The target is a putative acyl-CoA thioester hydrolase from the Terrabacteria group.

Target sequence: MKETRTVHLVRPGDCNHYGSLFGGTAMAWMDEAAFVAATRHARAKVVTVHADAMDFRHPVPQGSIVELVASVKAVGRSSMRLEVEMWVEPLEREERTLACRAGFVMVAVGADGRPVPNQ

Starting nanobody binder, numbered sequentially along the chain: QVQLQESGGGLVQPGGSLRLSCAASGFTIEDYIMNWVRQAPEKGLEWVSAIISEGSETYYKDSVKGRFTVSRDNAKNTLYLQMNSLKPEDAAQYYCAKYFNFRTGTAKYRGQGTQVTVSS

Structure prediction before any mutation:
């Protein structure tokens, strides 16, 4: 299965008062990775119809390199189930930790928003 | 021209049940992804459930799984949300919507909503 990877640097504007990545920003980044992976599979417009609750294993500090790894795990007629992992790497060390793993469901749709086959 | 009208809200005790309805006009709900979303006072929209036209697949927010059931009656062009084992945290204005954007927390083509109140 082909993985899709996106990379972000956690900047001050992405963080709360304590210097940790906002949950909403993290959600948007994970959804984007899922969107790209689903688009690559379906080659159609896709929309998110479900996202798991995100349970972060640790805060994500400002200055971290964040890599989102998305892959298609199951395929229905128009639906695709994806898993997205958020890996966190400090700037000063070559090591990575898994901060979050969440499932997404994406659906291929036509221009009018009706579901279409994802093949 | 798309219109959605929610109904069936009310006051219920914790553990109680309500059935919400969403009457649609201007489009055929059978053909589309349909969503239930909710909004508590001074909070953003929260996605609750979706039903997909093909295969009649249903999806639920984790906190409502096993308690809520989304369904539709294509002959009446109506979407339903059966809510069982209601909790105080379920109290909100409930809307049906043709589209919900998980990145922005916004809904497109929704009605005026129906209020669900769970007594404390």

Every structure and binding effect described here is predicted by computation, not measured.

Trial 1. The binder's Glu54 rests against target Arg77, and its Tyr99 against target Val47. After mutating glutamate 54 to aspartate and tyrosine 99 to glutamate, how well does it bind?

Prediction: Probably less well than before. Neither new residue keeps a steady contact, and aspartate may be too short to reach Arg77. The starting sequence remains the working design.

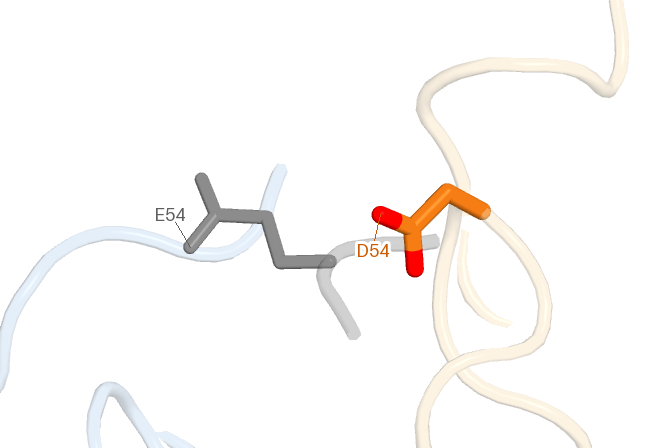
Glutamate 54 to aspartate, with the old binder overlaid on the new pose and no target residue near enough to draw; close-ups show old side chains gray, new ones orange and target residues blue. Each close-up shows one of several predicted models, with close polar atoms joined by dashes; only those that persist from model to model count as bonds in the text.

Trial 2. Binder Glu57 hydrogen-bonds to target Ser79, while binder Tyr59 covers target Val49, His50 and Val105. Is a variant taking glutamate 57 to glutamine and tyrosine 59 to glutamine predicted to bind more strongly?

Prediction: No, it appears to bind far more weakly and is dropped. No reliable pose emerges. Glutamine may replace the aromatic ring poorly, though either mutation could be responsible.

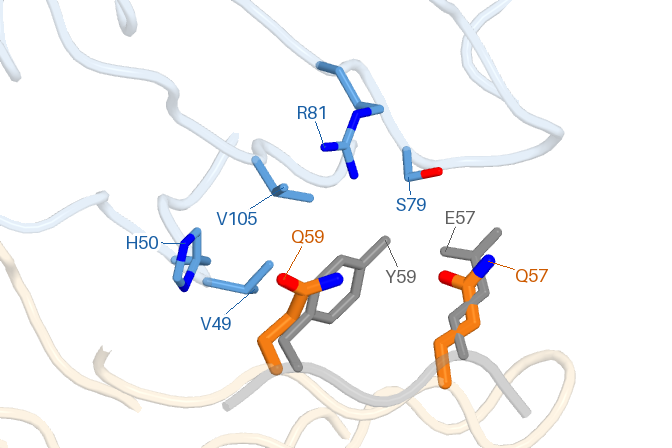
Tyrosine 59 to glutamine and glutamate 57 to glutamine, with target Val49, His50, Ser79 and Val105.

Trial 3. Binder Tyr32 touches target Gly113 and Arg114, hydrogen-bonding to the latter, and binder Glu54 meets target Arg77. Say we change tyrosine 32 to phenylalanine and glutamate 54 to isoleucine. Gain, loss, or no real change in binding?

Prediction: Loss, so the working design stands. Phe32 keeps the packing without the hydrogen bond, and Ile54 touches target Arg77, Pro115 and Val116. That broader contact may not repay the loss of a negative charge beside arginine.

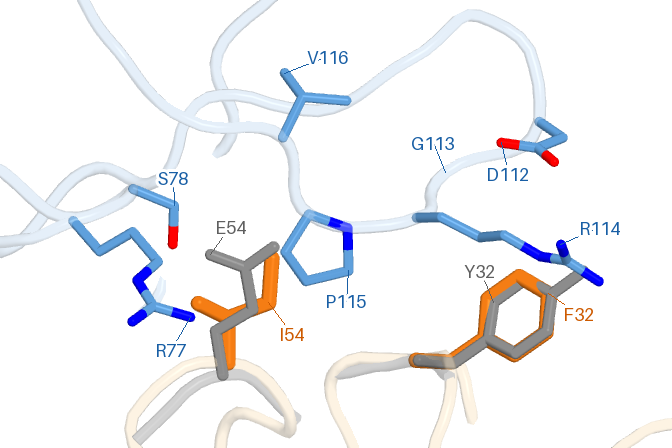
Tyrosine 32 to phenylalanine and glutamate 54 to isoleucine, with target Arg77, Gly113, Arg114 and Pro115.

Trial 4. In the binder, Tyr32 contacts target Gly113 and Arg114, Ile33 sits on target Val49 and Val107, Ser53 grazes target Pro115, and Arg103 forms a salt bridge with target Asp31. How would you characterise the effect of tyrosine 32 to arginine, isoleucine 33 to leucine, serine 53 to glycine and arginine 103 to lysine?

Prediction: Unfavourable: binding suffers greatly, and none is kept. The binder cannot be placed with confidence. Repulsion between its Arg32 and target Arg114 is one possible cause.

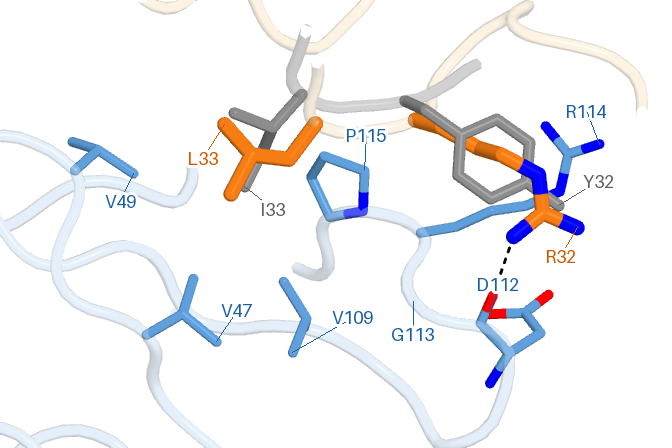
Isoleucine 33 to leucine and tyrosine 32 to arginine, with target Val49, Gly113 and Arg114.

Trial 5. The binder's Tyr32 meets target Gly113 and Arg114, its Ile52 target Val107, its Tyr59 target Val49, His50 and Val105, and its Tyr99 target Val47. Evaluate tyrosine 32 to phenylalanine, isoleucine 52 to asparagine, tyrosine 59 to isoleucine and tyrosine 99 to tryptophan: better binder, worse binder, or equivalent?

Prediction: A much worse binder, which is discarded. Its pose is uncertain, but the mutations at 52 and 59 plausibly spoil the fit against the target's valines.

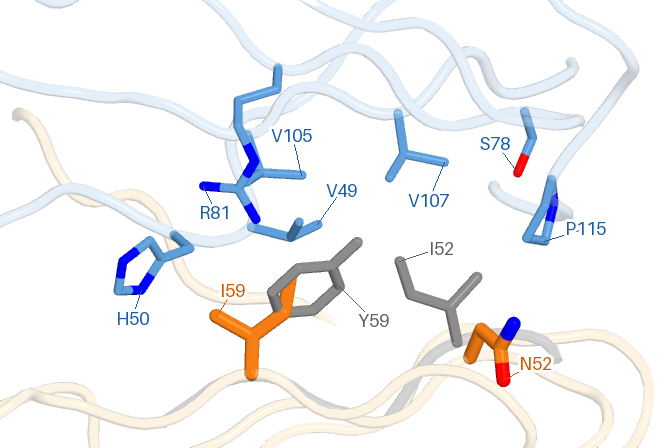
Tyrosine 59 to isoleucine and isoleucine 52 to asparagine, overlaid on the earlier design's pose, with target Val49, Val105 and Val107.

Trial 6. Binder Asp31 forms a salt bridge with target Arg114, and binder Tyr32 contacts target Gly113 and Arg114. The binder's Gly55 has no steady partner, and its Phe100 brushes target Thr48. Does changing aspartate 31 to glutamine, tyrosine 32 to tryptophan, glycine 55 to glutamine and phenylalanine 100 to tryptophan improve binding?

Prediction: Yes, and this becomes the working design. Gln31 touches Arg114 without the salt bridge, Trp32 loses the hydrogen bond but extends to target Asp112, Gln55 reaches target Arg77, and Trp100 still brushes Thr48. Added packing may help, but this trial cannot apportion credit.

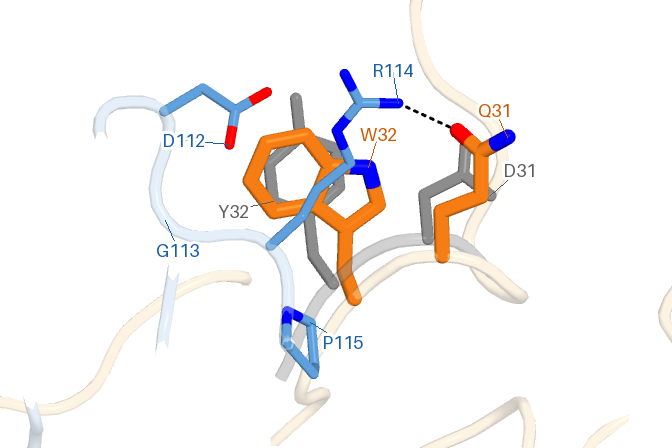
Tyrosine 32 to tryptophan and aspartate 31 to glutamine, with target Asp112, Gly113 and Arg114.

Trial 7. Binder Gln31 touches target Arg114, and binder Trp32 lies along the target loop from Asp112 to Arg114. After reverting glutamine 31 to aspartate and tryptophan 32 to tyrosine, how well does it bind?

Prediction: Probably about as well as before, so the working design stays. The salt bridge and hydrogen bond to Arg114 return. This suggests that the previous gain owes more to Gln55, Trp100 or both.

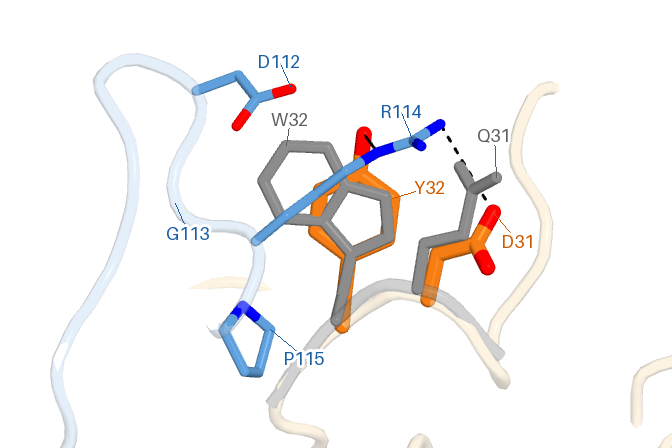
Tryptophan 32 to tyrosine and glutamine 31 to aspartate, with target Asp112, Gly113 and Arg114.

Trial 8. Binder Ile33 nestles among target Val49, Val107 and Pro115, and binder Gln55 meets target Arg77. Is a variant taking isoleucine 33 to tyrosine and glutamine 55 to glutamate predicted to bind more strongly?

Prediction: No, it appears to bind more weakly and is set aside. Tyr33 touches target Val47 and Val49, perhaps being too bulky for isoleucine's place. Glu55 loses Arg77 despite its complementary charge.

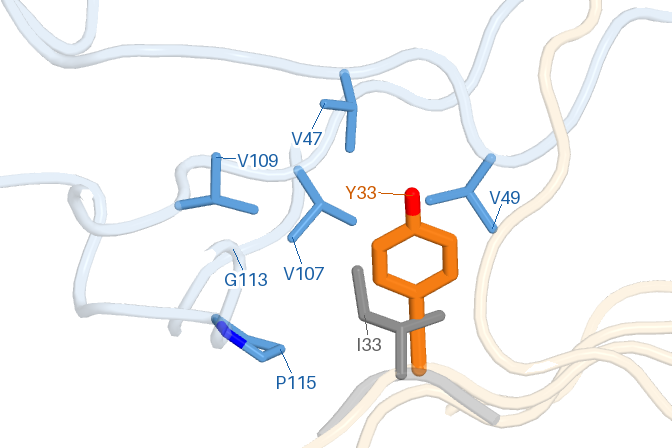
Isoleucine 33 to tyrosine, with target Val47, Val49, Val107 and Pro115.

Trial 9. In the binder, Gln31 touches target Arg114, Ala50 grazes target Val49, Ile52 meets target Val107 and Pro115, and Tyr59 covers target Val49 and Val105. Say we change glutamine 31 to asparagine, alanine 50 to phenylalanine, isoleucine 52 to leucine and tyrosine 59 to isoleucine. Gain, loss, or no real change?

Prediction: A large loss, and nothing carries forward. There is no dependable pose. The residues facing the valines remain hydrophobic, so shape probably matters too.

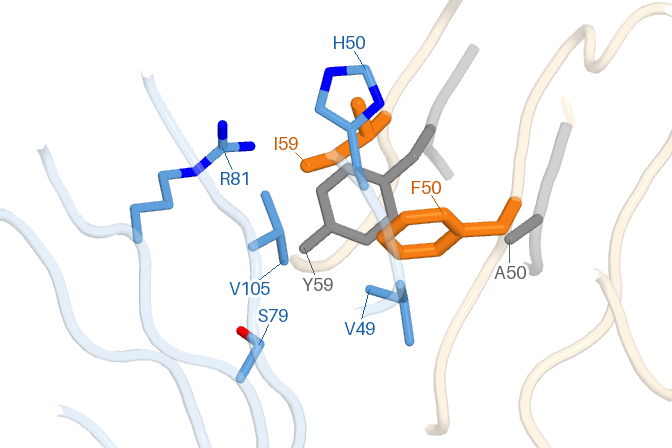
Tyrosine 59 to isoleucine and alanine 50 to phenylalanine, with target Val49, His50 and Val105.

Trial 10. Binder Ile52 contacts target Val107 and Pro115, and binder Tyr59 target Val49 and Val105. The binder's Glu54 forms a salt bridge with target Arg77, and its Tyr99 skims target Val47. How would you characterise isoleucine 52 to histidine, glutamate 54 to glutamine, tyrosine 59 to asparagine and tyrosine 99 to isoleucine?

Prediction: Unfavourable: binding suffers severely, and the working design stands. The new contacts are uncertain. Polar groups facing valines and the removed charge could both contribute.

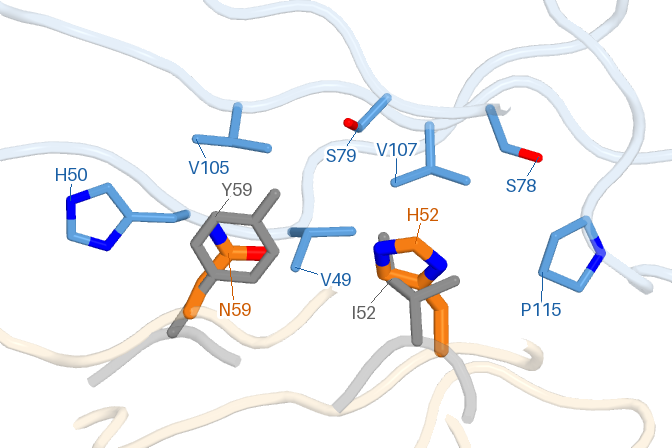
Tyrosine 59 to asparagine and isoleucine 52 to histidine, with target Val49, Val105, Val107 and Pro115.

Trial 11. Binder Trp32 lines target Asp112 through Arg114, and binder Arg103 rests against target Asp31, in a helix. Evaluate tryptophan 32 to tyrosine and arginine 103 to glutamine: better binder, worse binder, or equivalent?

Prediction: Equivalent, and not adopted. Tyr32 gives up Asp112 but hydrogen-bonds to Arg114, while Gln103 hydrogen-bonds to target Asp31. A neutral polar partner seems adequate for that aspartate.

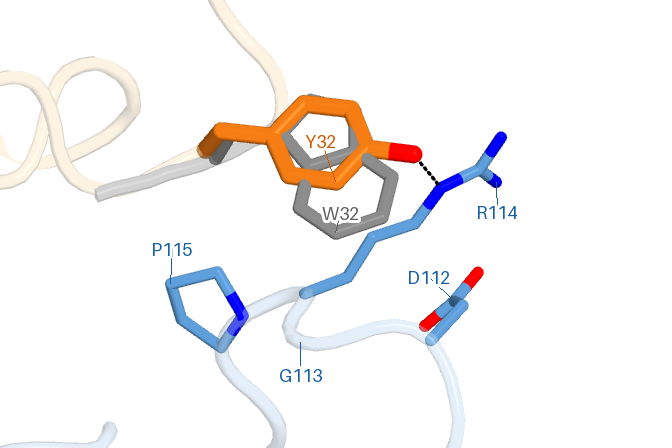
Tryptophan 32 to tyrosine, with target Asp112, Gly113 and Arg114.

Trial 12. Binder Gln31 touches target Arg114, and binder Arg103 touches target Asp31. Does changing glutamine 31 to tryptophan and arginine 103 to tryptophan improve binding?

Prediction: No, it makes binding far worse, and neither is kept. Both contacts persist, Trp103 adds target Met27 and Phe104, and binder Tyr59 gains a hydrogen bond to target Ser79. These contacts do not explain the decline, although covering charged groups with large rings may be costly.

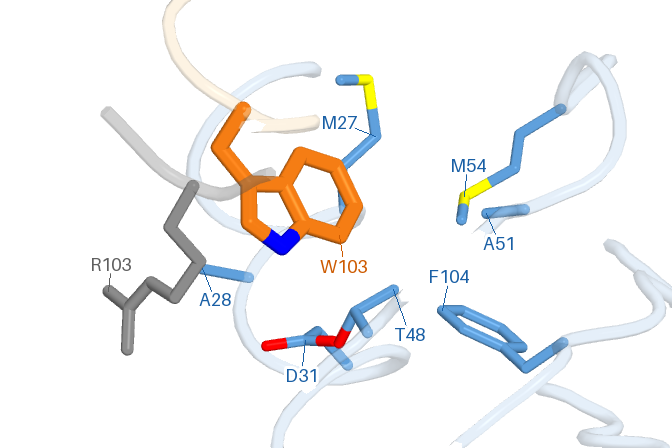
Arginine 103 to tryptophan, with target Met27, Asp31 and Phe104.

Trial 13. Binder Ile33 sits against target Val49, Val107 and Pro115, and binder Glu57 hydrogen-bonds to target Ser79. After mutating isoleucine 33 to arginine and glutamate 57 to threonine, how well does it bind?

Prediction: Probably far less well, so the variant is dropped. No trustworthy pose is found. Arginine would bring charge into a nonpolar patch, and threonine may fall short of Ser79.

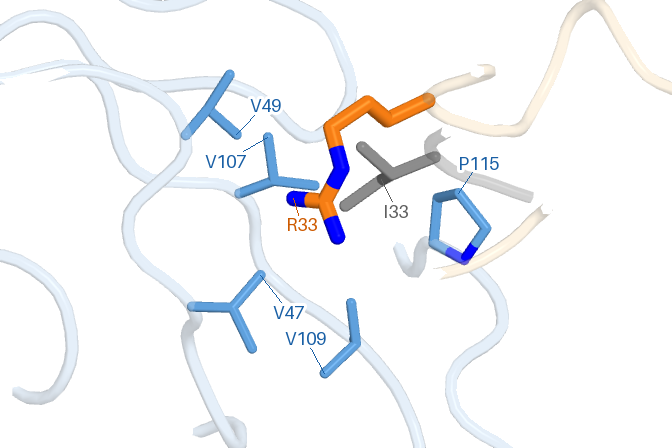
Isoleucine 33 to arginine, with target Val49, Val107 and Pro115.

Trial 14. Binder Trp32 contacts target Asp112 through Arg114, and binder Ile52 contacts target Val107 and Pro115. Is a variant taking tryptophan 32 to tyrosine and isoleucine 52 to glutamine predicted to bind more strongly?

Prediction: No, it appears to bind more weakly and is not kept. Tyr32 again trades Asp112 for a hydrogen bond to Arg114. Gln52 retains the packing and hydrogen-bonds to target Ser78, while binder Ser53 meets Pro115. Since Tyr32 is tolerated in trials 7 and 11, polarity at 52 is the likelier problem.

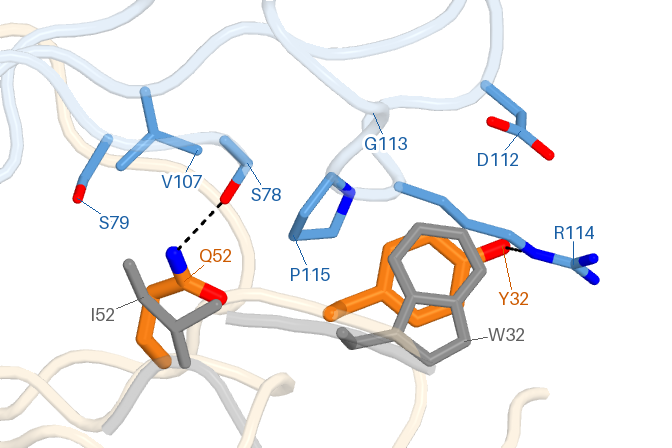
Tryptophan 32 to tyrosine and isoleucine 52 to glutamine, with target Ser78, Val107, Arg114 and Pro115.

Trial 15. Binder Ile33 touches target Val49, Val107 and Pro115, and binder Tyr59 spans target Val49 and Val105. Say we change isoleucine 33 to valine and tyrosine 59 to leucine. Gain, loss, or no real change?

Prediction: Loss, leaving the working design unchanged. Val33 keeps only Val49, Leu59 only Val105, and binder Trp32 loses target Asp112. Binder Phe102 and Arg103 pick up target Phe104 and Ala28 respectively, but the smaller side chains probably leave the hydrophobic patch underfilled.

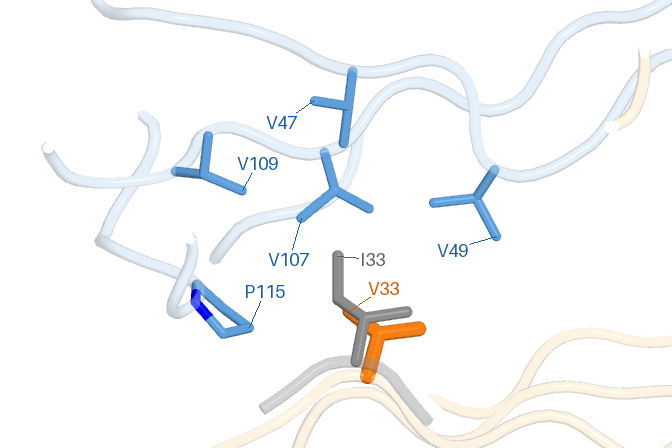
Isoleucine 33 to valine, with target Val49, Val107 and Pro115.

Trial 16. The binder's Gln31 meets target Arg114, its Ile52 target Val107 and Pro115, its Gln55 target Arg77, and its Phe102 target Thr48 and Ala51. How would you characterise glutamine 31 to leucine, isoleucine 52 to tyrosine, glutamine 55 to tyrosine and phenylalanine 102 to isoleucine?

Prediction: Unfavourable: binding suffers greatly, and all are discarded. With the pose unresolved, crowding at 52 and loss of the ring at 102 are only possible explanations.

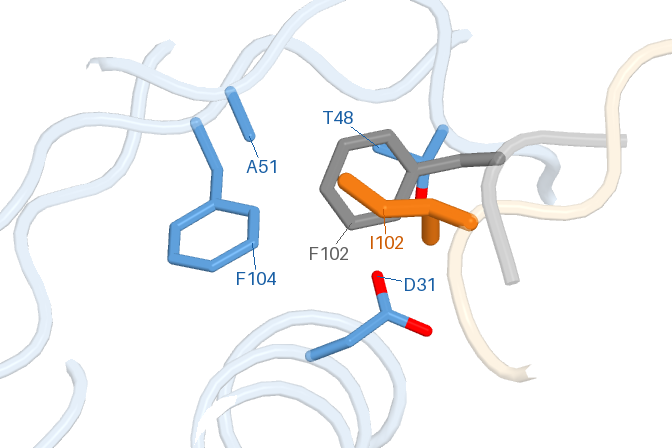
Phenylalanine 102 to isoleucine, with target Asp31, Thr48, Ala51 and Phe104.

Trial 17. Neither Thr28 nor Ser53 of the working design touches the target steadily. Evaluate threonine 28 to arginine and serine 53 to glycine: better binder, worse binder, or equivalent?

Prediction: A better binder, and the new working design. Arg28 makes no lasting contact, and Gly53 only grazes target Pro115. Elsewhere in the binder, Trp47 gains target Val49, Glu57 gains target Gly76 and a hydrogen bond to the backbone of target Arg77, and Gln31 leaves target Arg114. Glycine may let its loop settle differently, though neither mutation is tested alone.

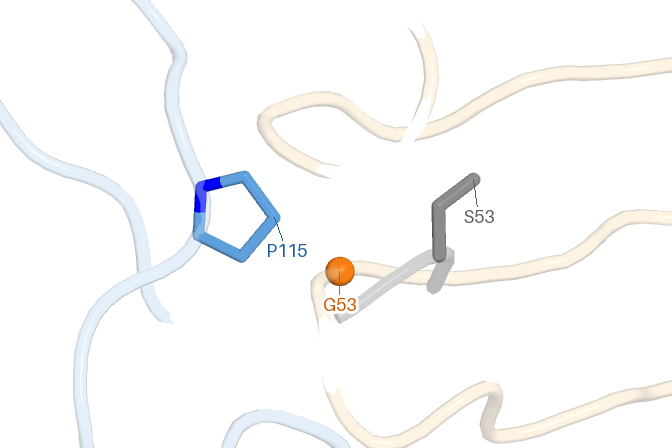
Serine 53 to glycine, with target Pro115 and the old binder overlaid on the new pose.

Trial 18. Binder Tyr99 and Asn101 have no steady target partners in the working design. Does changing tyrosine 99 to aspartate and asparagine 101 to glutamate improve binding?

Prediction: Yes, and both enter the working design. Neither new residue holds a contact, but binder Phe102 gains target Val49 and His50 while leaving target Asp31. The effect may be indirect, through the shape of the binder's loop.

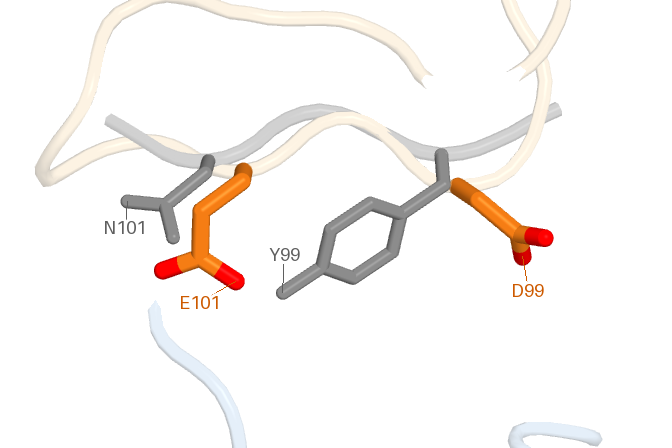
Tyrosine 99 to aspartate and asparagine 101 to glutamate, with no target residue near enough to draw.

Trial 19. Binder Trp32 lies along target Asp112 through Arg114, and binder Gln55 rests on target Arg77. After mutating tryptophan 32 to tyrosine and glutamine 55 to glycine, how well does it bind?

Prediction: Probably less well, so the working design stands. Tyr32 swaps Asp112 for the Arg114 hydrogen bond, and Gly55 loses Arg77. Binder Ile33, Trp47 and Glu57 also lose target Pro115, Val49 and Gly76 respectively. Given the earlier tolerance of Tyr32, removing Gln55 is the likelier cause.

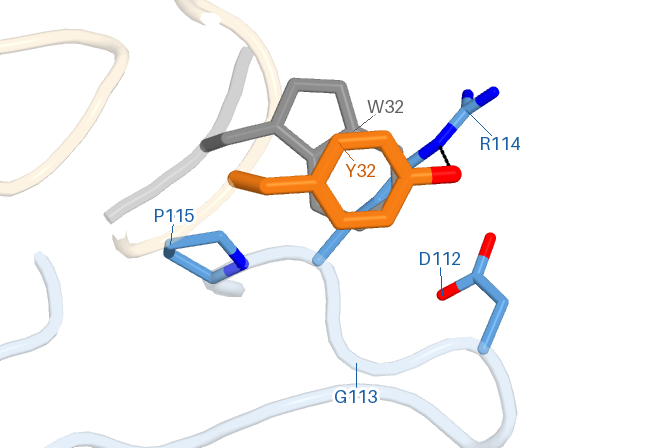
Tryptophan 32 to tyrosine, with target Asp112, Gly113, Arg114 and Pro115.

The best design comes from trial 18 and is predicted to bind far better than the start, with a confidently modelled interface. Its new residues are Arg28, Gln31, Trp32, Gly53, Gln55, Asp99, Trp100 and Glu101.

Final sequence: QVQLQESGGGLVQPGGSLRLSCAASGFRIEQWIMNWVRQAPEKGLEWVSAIIGEQSETYYKDSVKGRFTVSRDNAKNTLYLQMNSLKPEDAAQYYCAKDWEFRTGTAKYRGQGTQVTVSS

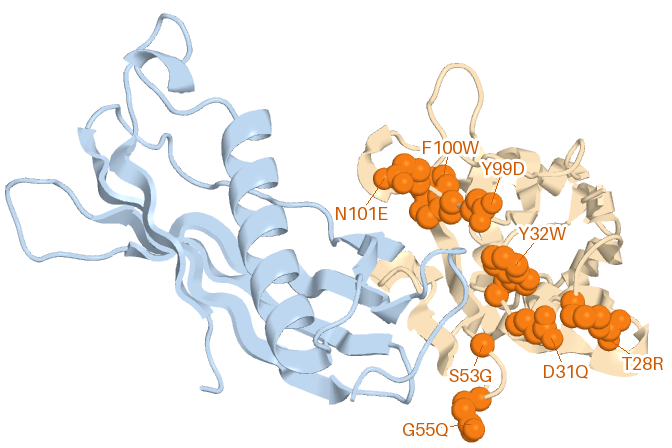
The final complex, with the target pale blue, the binder pale orange and side chains that differ from the start as orange spheres.

The predictions favour a binder that closely covers the target's hydrophobic strands. Binder Ile33 and Ile52 sit on target Val107 and neighbouring Pro115, with Ile33 also on target Val49. Aromatic residues extend this cover: the binder's Trp47 on target Val49 and His50, its Tyr59 on target Val105, and its Phe102 along target Thr48 through Ala51.

Around that patch, they favour polar partners, with binder Gln55 against target Arg77 and binder Glu57 hydrogen-bonding along target Arg77 through Ser79. The binder's Tyr59 also hydrogen-bonds to Ser79, and its Trp100 to the backbone of target Val49. Binder position 32 appears to accept tryptophan or tyrosine, and 103 arginine or glutamine. Loop mutations with little direct contact can also help.

The predictions disfavour variants that resize the isoleucines or make them polar, replace Glu54, Glu57 or Tyr59, or put tryptophan at both 31 and 103 of the binder. Because the mutations always come in groups, each of these preferences is an inference.